# Nanobody variants against dynein light chain roadblock-type 1

The nanobody covers a patch of the target where an exposed strand runs between helical faces. One side offers a mix of greasy and charged side chains, the other is mostly small and polar, and the strand has free backbone to pair with. The target is dynein light chain roadblock-type 1, a small subunit of the dynein motor complex. Structures and outcomes alike are computed: a model's scoring of the interface stands in for any binding experiment, so real binding is unknown.

Target sequence: MAEVEETLKRLQSQKGVQGIIVVNTEGIPIKSTMDNPTTTQYASLMHSFILKARSTVRDIDPQNDLTFLRIRSKKNEIMVAPDKDYFLIVIQNPTE

Starting nanobody sequence: QVQLVESGGGLVQAGGSLRLSCAASESLSSINDMGWFRQAPGPEREFVATINLRNGSTYYRNSVKGRFTISRDNAKNTVYLQMNNMKPEDTAVYYCAALVESPDLPPFFDYYWGQGTQVTVSS

A model of the two together, with the target as the first chain:
């Protein structure tokens, strides 16, 4: 937990971060800087998406493993990083 | 750590009403927000209603506006969801959640969840 908190502090201080959500392995939010509707929507959708992404990476190459997923759209960029005990979801400004 | 206990779920006919209760283990004055979420088969947990316990503001999912009302009783450390004119699509497990400021990690909020209560609306 201490290393998780240090990581969250560092991420929160980065320029362009709009929000950070931490979800458990079941996709249930446990920490967030965002409002309730946004947090639960992102948690649910990204949990389903990253599970599929992990399986896709493994199906293409069984010796590989997903380290993070990045989705860039017109309005933001969503990064999802799996960890042993949780998933980190970071919503940030789109990269120009 | 906040513990939450939901009650009031059950079976109701379409058009009927139910009131859910969520009792918190701590004073509501120590909690930033409380709310109700629901999970039907298929989709994950979806937002239903929240109340900001600092200023009393409420916010509702569009599909429940005008039918559901969230309220609180500070003396009982309890938040309620009054569900009127219920429809079959309201069938779900309803979860209570509480948001508390992370003491070592502002501006983060910690989520605490109840175990859920089943609500079934029959036609």
């Amino acid at each position: 937990m201490a290393e998780v908190e240090e990581t969250l502090k560092r991420l929160q201080s980065q320029k362009g971060v709009q929000g950070i959500i931490v979800v458990n392995t079941e996709g249930i939010p446990i920490k967030s800087t965002m409002d309730n509707p946004t947090t639960t929507q992102y948690a649910s959708l990204m949990h389903s998406f990253i599970l599929k992404a992990r399986s896709t990476v493994r199906d293409i190459d069984p010796q590989n493993d997903l380290t993070f997923l990045r989705i860039r759209s017109k309005k933001n960029e969503i990064m999802v990083a799996p960890d042993k005990d949780y998933f980190l979801i970071v919503i940030q400004n789109p990269t120009e | 750590q906040v513990q939450l206990v939901e009650s009031g779920g059950g079976l109701v006919q379409a058009g009927g009403s139910l009131r859910l209760s969520c009792a918190a283990s701590e004073s509501l004055s120590s909690i930033n927000d409380m709310g109700w979420f629901r999970q039907a088969p298929g989709p994950e947990r979806e937002f239903v209603a929240t109340i900001n316990l600092r200023n009393g503001s409420t916010y509702y999912r569009n599909s429940v506006k005008g039918r559901f009302t969230i309220s609180r009783d500070n003396a009982k450390n309890t938040v309620y969801l009054q569900m009127n004119n219920m429809k079959p699509e309201d069938t779900a497990v309803y979860y209570c959640a509480a948001l508390v400021e992370s003491p070592d990690l502002p501006p983060f909020f910690d989520y605490y969840w109840g175990q859920g209560t089943q609500v079934t609306v029959s036609s």

Both chains are numbered sequentially, so the nanobody's numbers follow no antibody scheme.

In the starting design, the CDR3 loop does most of the work. Its Leu105 lies against target residues Glu5, Leu8, Lys9 and Lys31, and Phe108 reaches Leu8, Gln12, Ile20 and the strand. Phe109 and Tyr111 pair backbone to backbone with target Ser32 and Ile30. Asp110 forms a salt bridge with target Lys31, and Tyr111 also hydrogen-bonds to Asn36. From the nanobody framework, Phe37, Phe47 and Trp113 add aromatic contacts around target Asn36, Pro37 and Pro29.

## Leu105Phe

This CDR3 replacement is disfavored by the calculation, and Leu105 stays. Leucine touches target Glu5, Leu8, Lys9 and Lys31, whereas phenylalanine keeps only Glu5 and Lys9. The larger, flat ring probably fits this spot less well than the compact leucine.

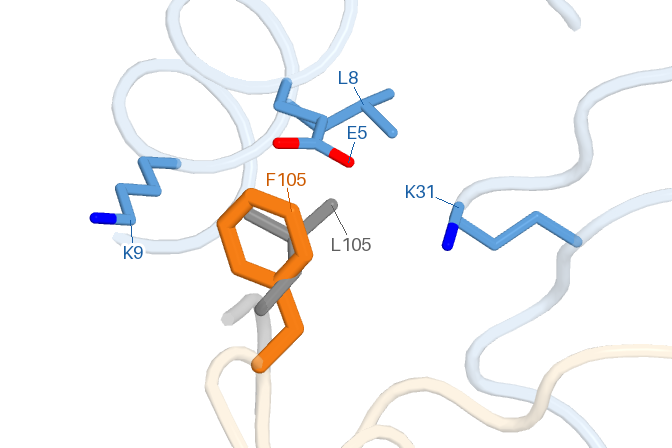
Leu105Phe, with the old side chain in gray, the new one in orange and target residues Glu5, Leu8, Lys9 and Lys31 in blue. Dashes in these pictures mark polar contacts in a single prediction; the text follows the consensus of the predictions, so the two can differ.

## Ser102Pro, Leu105Ile and Tyr111Trp

Together, these three CDR3 replacements are predicted to be severely damaging, so none is carried forward. The model cannot place this variant reliably, and its new contacts cannot be read. At stake are Leu105's contacts and Tyr111's place against target Pro29, Ile30, Asn36 and Thr39. Tryptophan's extra bulk at 111 may be part of the problem, but the three effects cannot be separated.

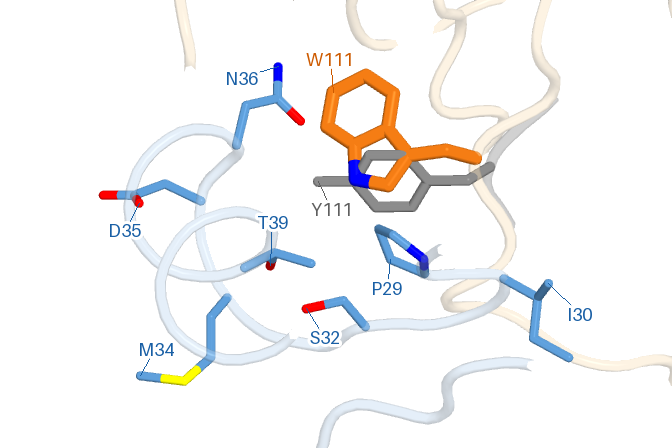
Tyr111Trp, laid onto the earlier design's pose, near target residues Pro29, Ile30, Ser32, Met34, Asp35, Asn36 and Thr39.

## Leu105Val

The calculation favors this variant, and Val105 joins the best design so far. Valine still lies against target Glu5, Leu8 and Lys9, giving up only Lys31, to which nearby Ser102 now hydrogen-bonds. Phe47 gains target Asn36, while Leu99 and Tyr111 lose their packing there. A smaller greasy side chain seems to suit this mixed surface.

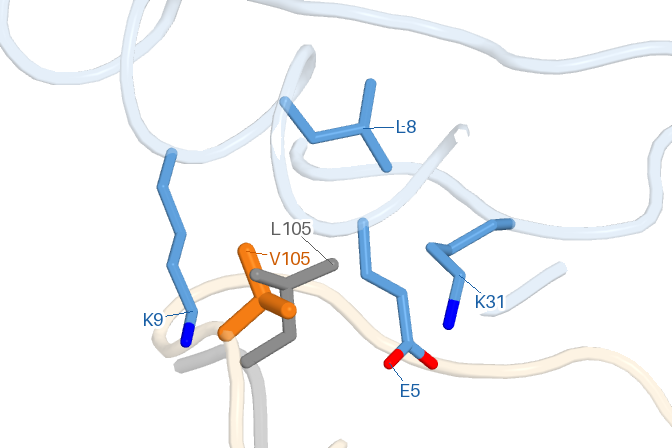
Leu105Val beside target residues Glu5, Leu8, Lys9 and Lys31.

## Pro107Gly

Also in CDR3, this replacement is predicted to be advantageous, and Gly107 is carried forward. Proline rests against target Gln12; glycine, with no side chain, makes only light contact with Gln12, Ser32 and Thr33. The gain therefore does not come from added contact here. Glycine's greater flexibility may let the loop settle better, though the contacts do not show this.

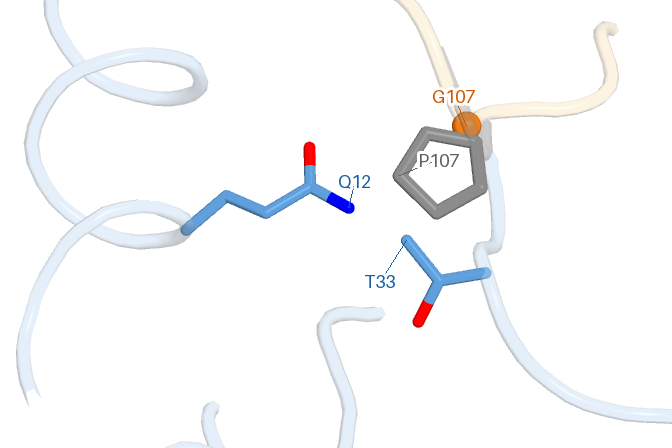
Pro107Gly beside target residues Gln12 and Thr33.

## Phe109Tyr

The variant is expected to be a weaker binder, and Phe109 is kept. The backbone pairing with target Ser32 survives the replacement. What disappears is framework contact: Phe37 no longer packs against target Asn36, and Phe47 leaves both Asn36 and Pro37. The added polar hydroxyl may disturb how the framework settles.

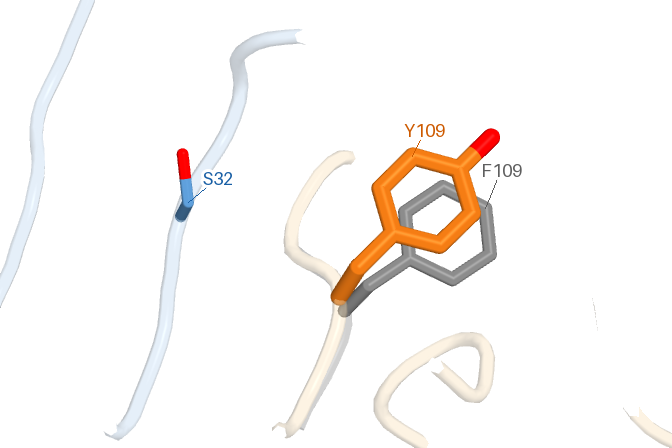
Phe109Tyr beside target residue Ser32.

## Val105Trp, Gly107Gln and Phe108Tyr

This CDR3 combination is strongly disfavored by the calculation, leaving the best design so far as it was. Trp105 gives up Leu8 for Lys9 while keeping Glu5, and Gln107 adds no firm contact. Tyr108 still covers much of Phe108's surface, exchanging Ser32 for Lys31. Elsewhere, Ser102 loses its hydrogen bond to Lys31, and Phe47 and Asp104 lose packing. Tryptophan's bulk at 105 is a plausible cause, but not an isolated one.

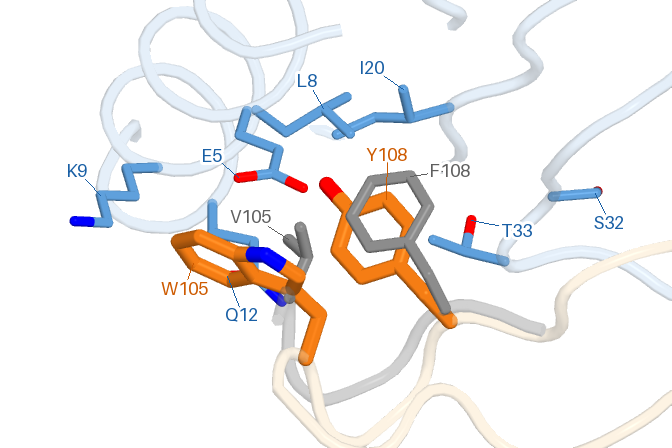
Val105Trp and Phe108Tyr near target residues Glu5, Leu8, Lys9, Gln12, Ile20, Ser32 and Thr33.

## Thr50Ala, Leu99Ile and Phe109Leu

With one replacement in CDR2 and two in CDR3, this variant is expected to be a weaker binder, and it is set aside. Ala50 loses a light touch on target Asn36, whereas Ile99 packs there more firmly than Leu99. Leu109 keeps the backbone bond to Ser32, but Phe37 and Phe47 lose their contacts with Asn36 and Pro37. Losing the aromatic ring at 109 may contribute, although the combination leaves this open.

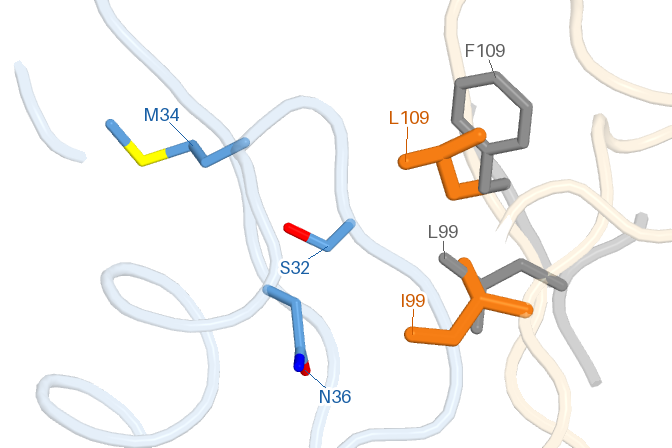
Leu99Ile and Phe109Leu near target residues Ser32, Met34 and Asn36.

## Asp104Val

This CDR3 variant is predicted to be tolerated, scoring about level, so Asp104 remains. Asp104 packs against target Glu5 despite their like charges. Valine keeps the packing and removes the repulsion, and Phe47's neighbor in the interface, Tyr59, gains contact with Pro37. Ser102, however, loses its hydrogen bond to Lys31, which may offset the benefit.

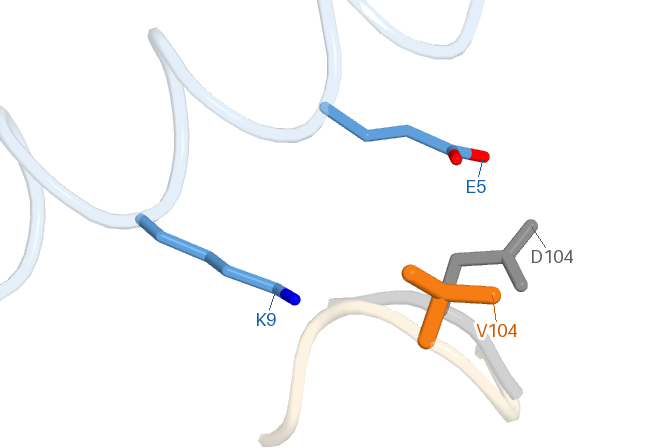
Asp104Val beside target residues Glu5 and Lys9.

## Asp110Asn

Here too the calculation sees essentially no change, and Asp110 stays. The aspartate's salt bridge with target Lys31 becomes a hydrogen bond to the same lysine, while Ser102's bond to Lys31 is lost. Asparagine has no charge but is still polar and similar in size, which probably explains why it is tolerated.

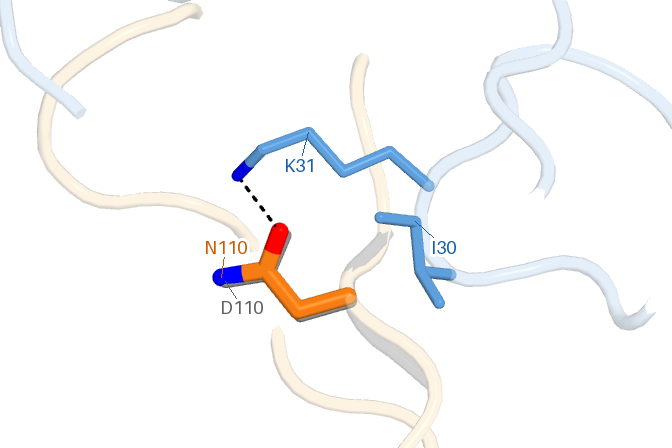
Asp110Asn beside target residues Ile30 and Lys31.

## Gly107Gln, Phe109Tyr and Tyr111Arg

These CDR3 replacements are together predicted to be highly damaging, and none is adopted. Yet Gln107 gains a hydrogen bond to target Gln12, Tyr109 keeps its backbone bond to Ser32, and Arg111 preserves Tyr111's listed contacts. New contacts even appear at Glu44, Thr50 and Tyr59, against one loss at Phe47. The contacts do not explain so large a drop; replacing an aromatic ring with a charged chain at 111 is one possible factor.

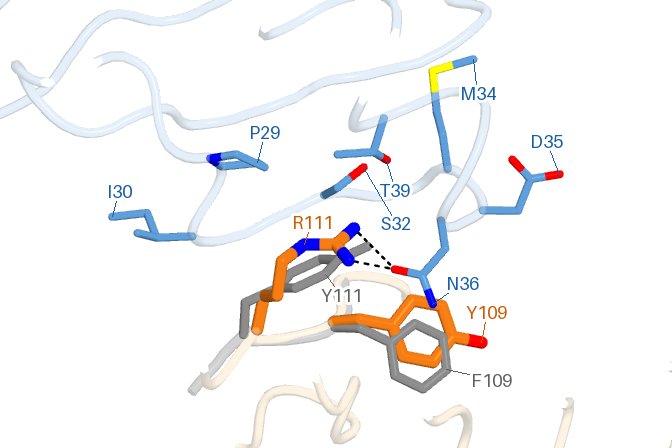
Phe109Tyr and Tyr111Arg near target residues Pro29, Ile30, Ser32, Met34, Asp35, Asn36 and Thr39.

## Asp104Ile

Isoleucine is tolerated at this position, with no meaningful change predicted, and Asp104 is retained. Like valine, it packs against target Glu5 without the like charge, and Ser102 again loses its hydrogen bond to Lys31. The two effects may roughly cancel.

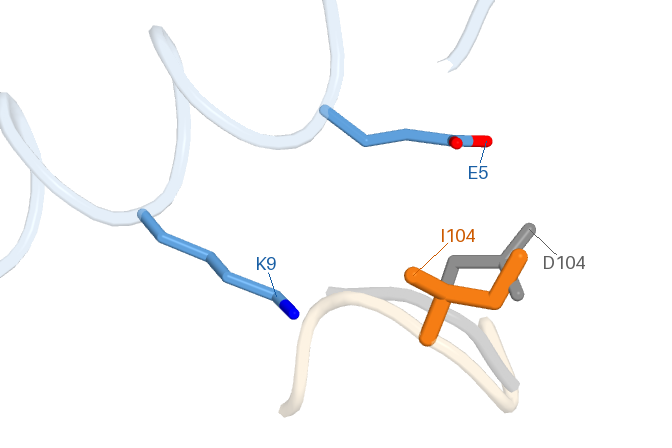
Asp104Ile beside target residues Glu5 and Lys9.

## Ser102Glu, Gly107Ser and Tyr111Asp

The calculation strongly disfavors this CDR3 variant, and the best design so far is unchanged. No trustworthy placement emerges, so only the old contacts can be discussed: Ser102's hydrogen bond to target Lys31, Gly107's light touches, and Tyr111's broad contact with Pro29, Ile30 and Thr39. Aspartate at 111 exchanges a large ring for a small charged group, a likely poor match for that surface, though its share of the loss is unknown.

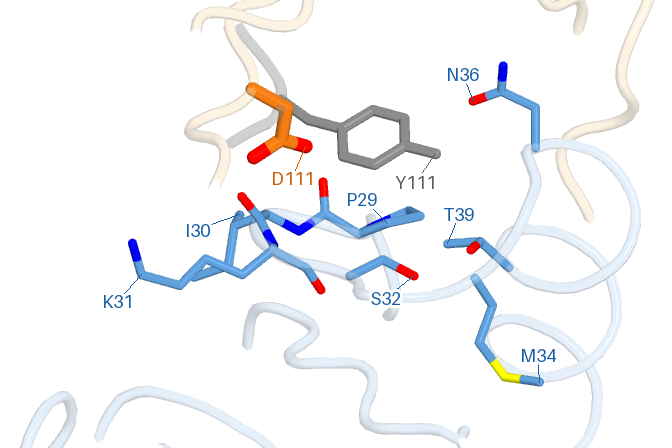
Tyr111Asp, laid onto the earlier design's pose, near target residues Pro29, Ile30, Lys31, Ser32, Met34, Asn36 and Thr39.

## Asp104Phe

Even a large aromatic side chain at 104 leaves the prediction about level, and Asp104 still stays. Phenylalanine packs against target Glu5, and its backbone hydrogen-bonds to Lys9. Ser102's bond to Lys31 is lost once more, which may balance the gain.

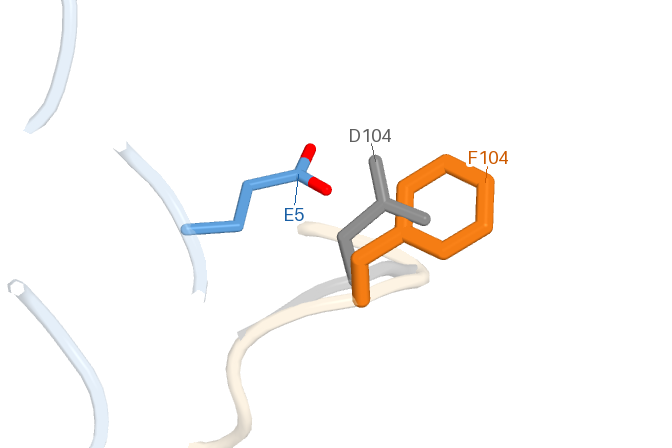
Asp104Phe beside target residue Glu5.

## Leu99Trp, Phe108His and Tyr111Phe

This CDR3 trio is expected to give a far weaker binder and is not carried forward. The variant has no dependable pose. Phe111 would keep the ring but lack the hydroxyl, and so any side-chain hydrogen bond to target Asn36. Histidine is also more polar than the phenylalanine that rests on Leu8 and Ile20. Either could matter, as could the bulk of Trp99.

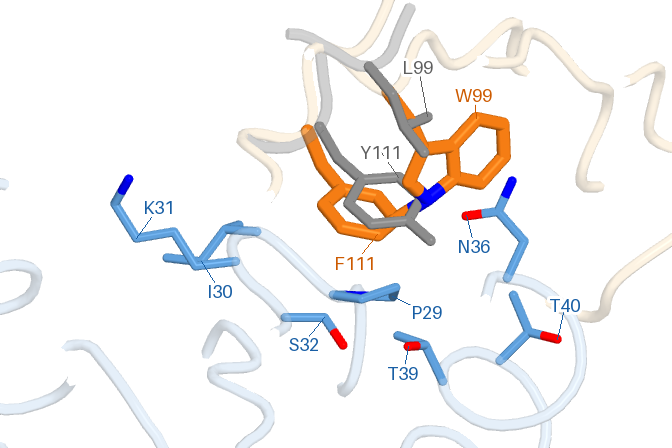
Leu99Trp and Tyr111Phe near target residues Pro29, Ile30, Lys31, Ser32, Asn36, Thr39 and Thr40.

## Asp104Asn, Asp110Lys and Tyr111Trp

Again in CDR3, the combination is predicted to be severely damaging, and all three original residues remain. The model offers no reliable arrangement. Lys110 would replace the partner of target Lys31 with a like charge, a probable source of repulsion, but the changes at 104 and 111 prevent a firm assignment.

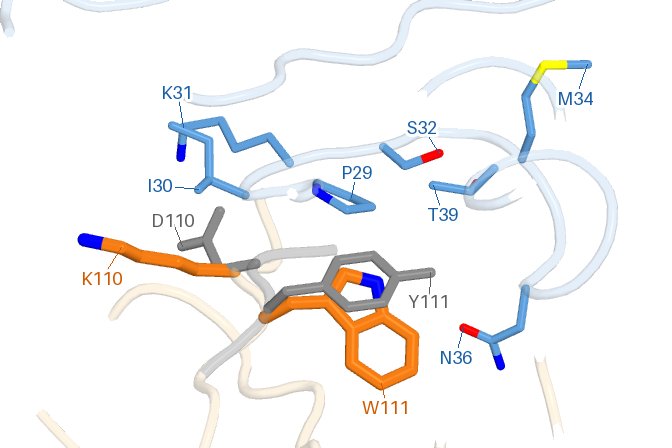
Asp110Lys and Tyr111Trp, laid onto the earlier design's pose, near target residues Pro29, Ile30, Lys31, Ser32, Met34, Asn36 and Thr39.

## Val105Lys, Gly107Ser and Phe109Ser

The calculation disfavors these CDR3 replacements, so the best design so far stands. Val105 packs against target Glu5 and Leu8, while Lys105 only grazes Lys9, a residue of like charge. Ser107 makes only slight contact with Thr33. The backbone bond from 109 to Ser32 persists, but Ser102 and Asp104 lose their contacts. Exchanging a greasy side chain for a charged one at 105 may be a factor.

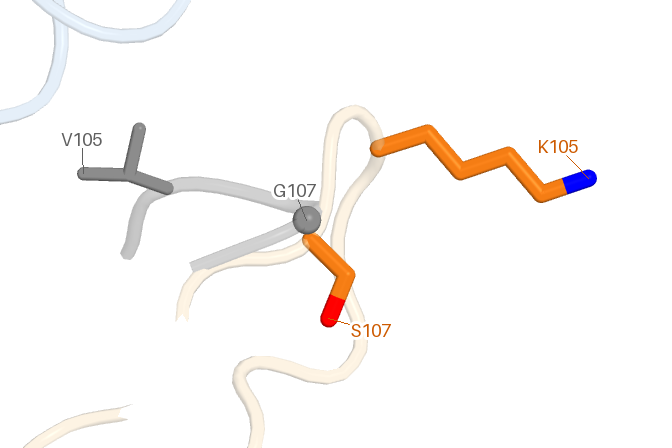
Val105Lys and Gly107Ser, with the old binder laid onto the new pose and no target residue close enough to be drawn.

## Asp104Val, Pro106Lys and Phe108Leu

This CDR3 combination is favored by the calculation, and all three replacements enter the best design so far. Val104 now touches target Glu5 and Lys9 only lightly. The backbone of Lys106 hydrogen-bonds to Gln12, and Leu108 packs against Leu8, Lys31, Ser32 and Thr33, leaving Gln12 and Ile20. Tyr111 gains Lys31, while Ser102 loses its bond there and Val105 loses Leu8. Since Asp104Val alone made little difference, the gain probably needs at least one of the other two replacements.

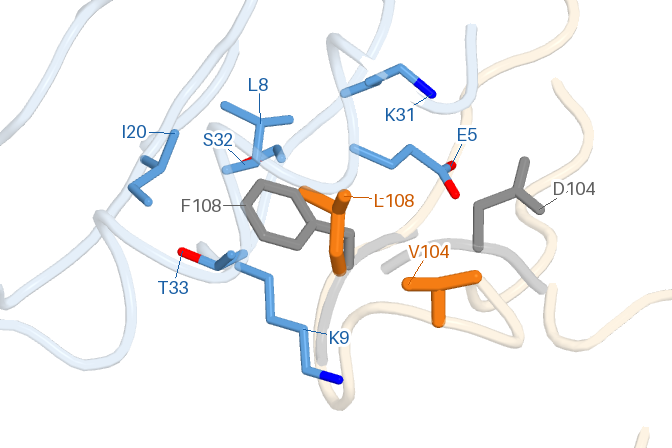
Asp104Val and Phe108Leu near target residues Glu5, Leu8, Lys9, Ile20, Lys31, Ser32 and Thr33.

## Thr50Tyr, Leu99Pro and Lys106Asp

One CDR2 and two CDR3 replacements make a variant predicted to be severely damaging; it is dropped. Its pose is too uncertain to read. Thr50 and Leu99 touch target Asn36 only lightly beforehand, and Lys106 contributes a backbone bond to Gln12. Proline's rigidity at 99 may distort the loop, but no single replacement can be blamed.

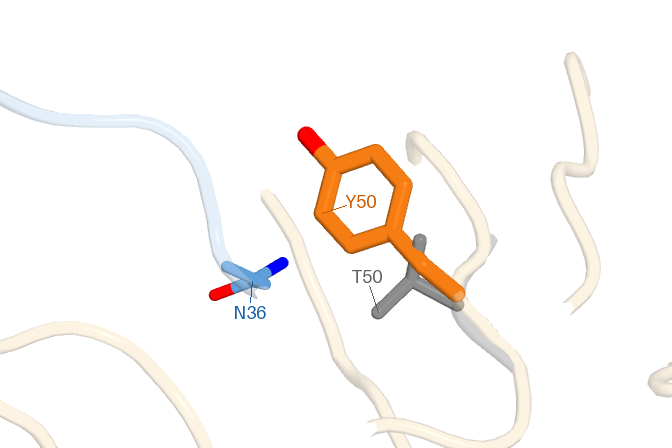
Thr50Tyr, laid onto the earlier design's pose, beside target residue Asn36.

## Val104Tyr

This CDR3 variant is tolerated, with the prediction about unchanged, and Val104 is kept. Tyrosine packs against target Glu5 where valine makes only light contact. The extra aromatic surface brings no clear predicted benefit, perhaps because this position matters little.

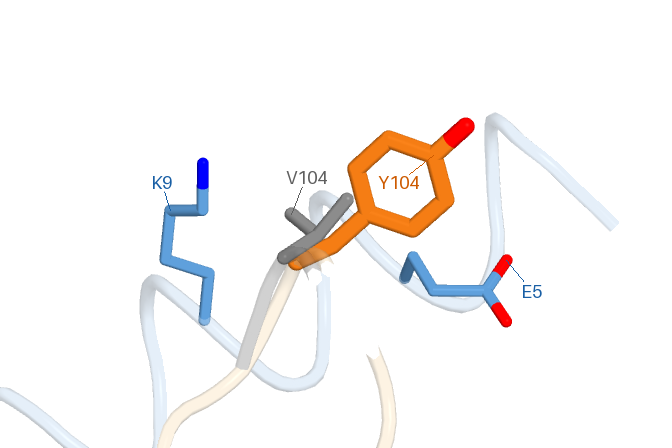
Val104Tyr beside target residues Glu5 and Lys9.

## The overall best design

The best design carries Asp104Val, Leu105Val, Pro106Lys, Pro107Gly and Phe108Leu. It is expected to be a much stronger binder than the starting nanobody, and its modelled interface is confident.

Final nanobody sequence: QVQLVESGGGLVQAGGSLRLSCAASESLSSINDMGWFRQAPGPEREFVATINLRNGSTYYRNSVKGRFTISRDNAKNTVYLQMNNMKPEDTAVYYCAALVESPVVKGLFDYYWGQGTQVTVSS

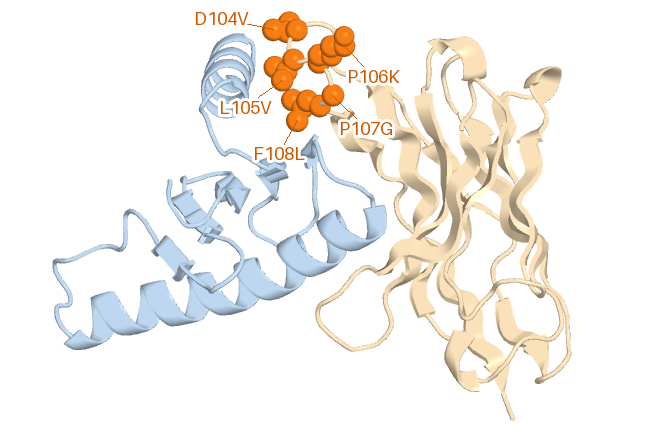
The whole final complex, with the target in pale blue, the binder in pale orange and the side chains that differ from the start as orange spheres.

## What this target wants from a binder

The predictions favor a compact, greasy side chain at 105, against target Glu5 and Lys9. Valine does better than leucine, phenylalanine does worse, and the variants with tryptophan or lysine there also lose. At 107 they favor glycine over proline; glutamine and serine appear only in losing combinations. Leucine at 108 and lysine at 106 belong to a favored combination, so their separate merits remain unknown.

Phe109 is worth keeping: tyrosine alone is disfavored, and leucine and serine fare poorly in company, even though the backbone bond to target Ser32 survives every time. Tyr111 spans Pro29, Ile30 and Thr39 and bonds to Asn36. Every variant that replaces it is strongly disfavored, but always alongside other changes, so caution is better founded than certainty.

At 110, an acidic or similarly shaped polar side chain suits target Lys31; a positive charge there is a risk, though it is untested alone. Position 104 is permissive, accepting acidic, greasy and aromatic side chains. Phe37, Phe47 and Trp113 in the framework were never varied, but their contacts argue for leaving them in place. Overall, the predictions favor small, greasy side chains near the Glu5 helix, an intact aromatic at 111, and little added bulk or charge in between.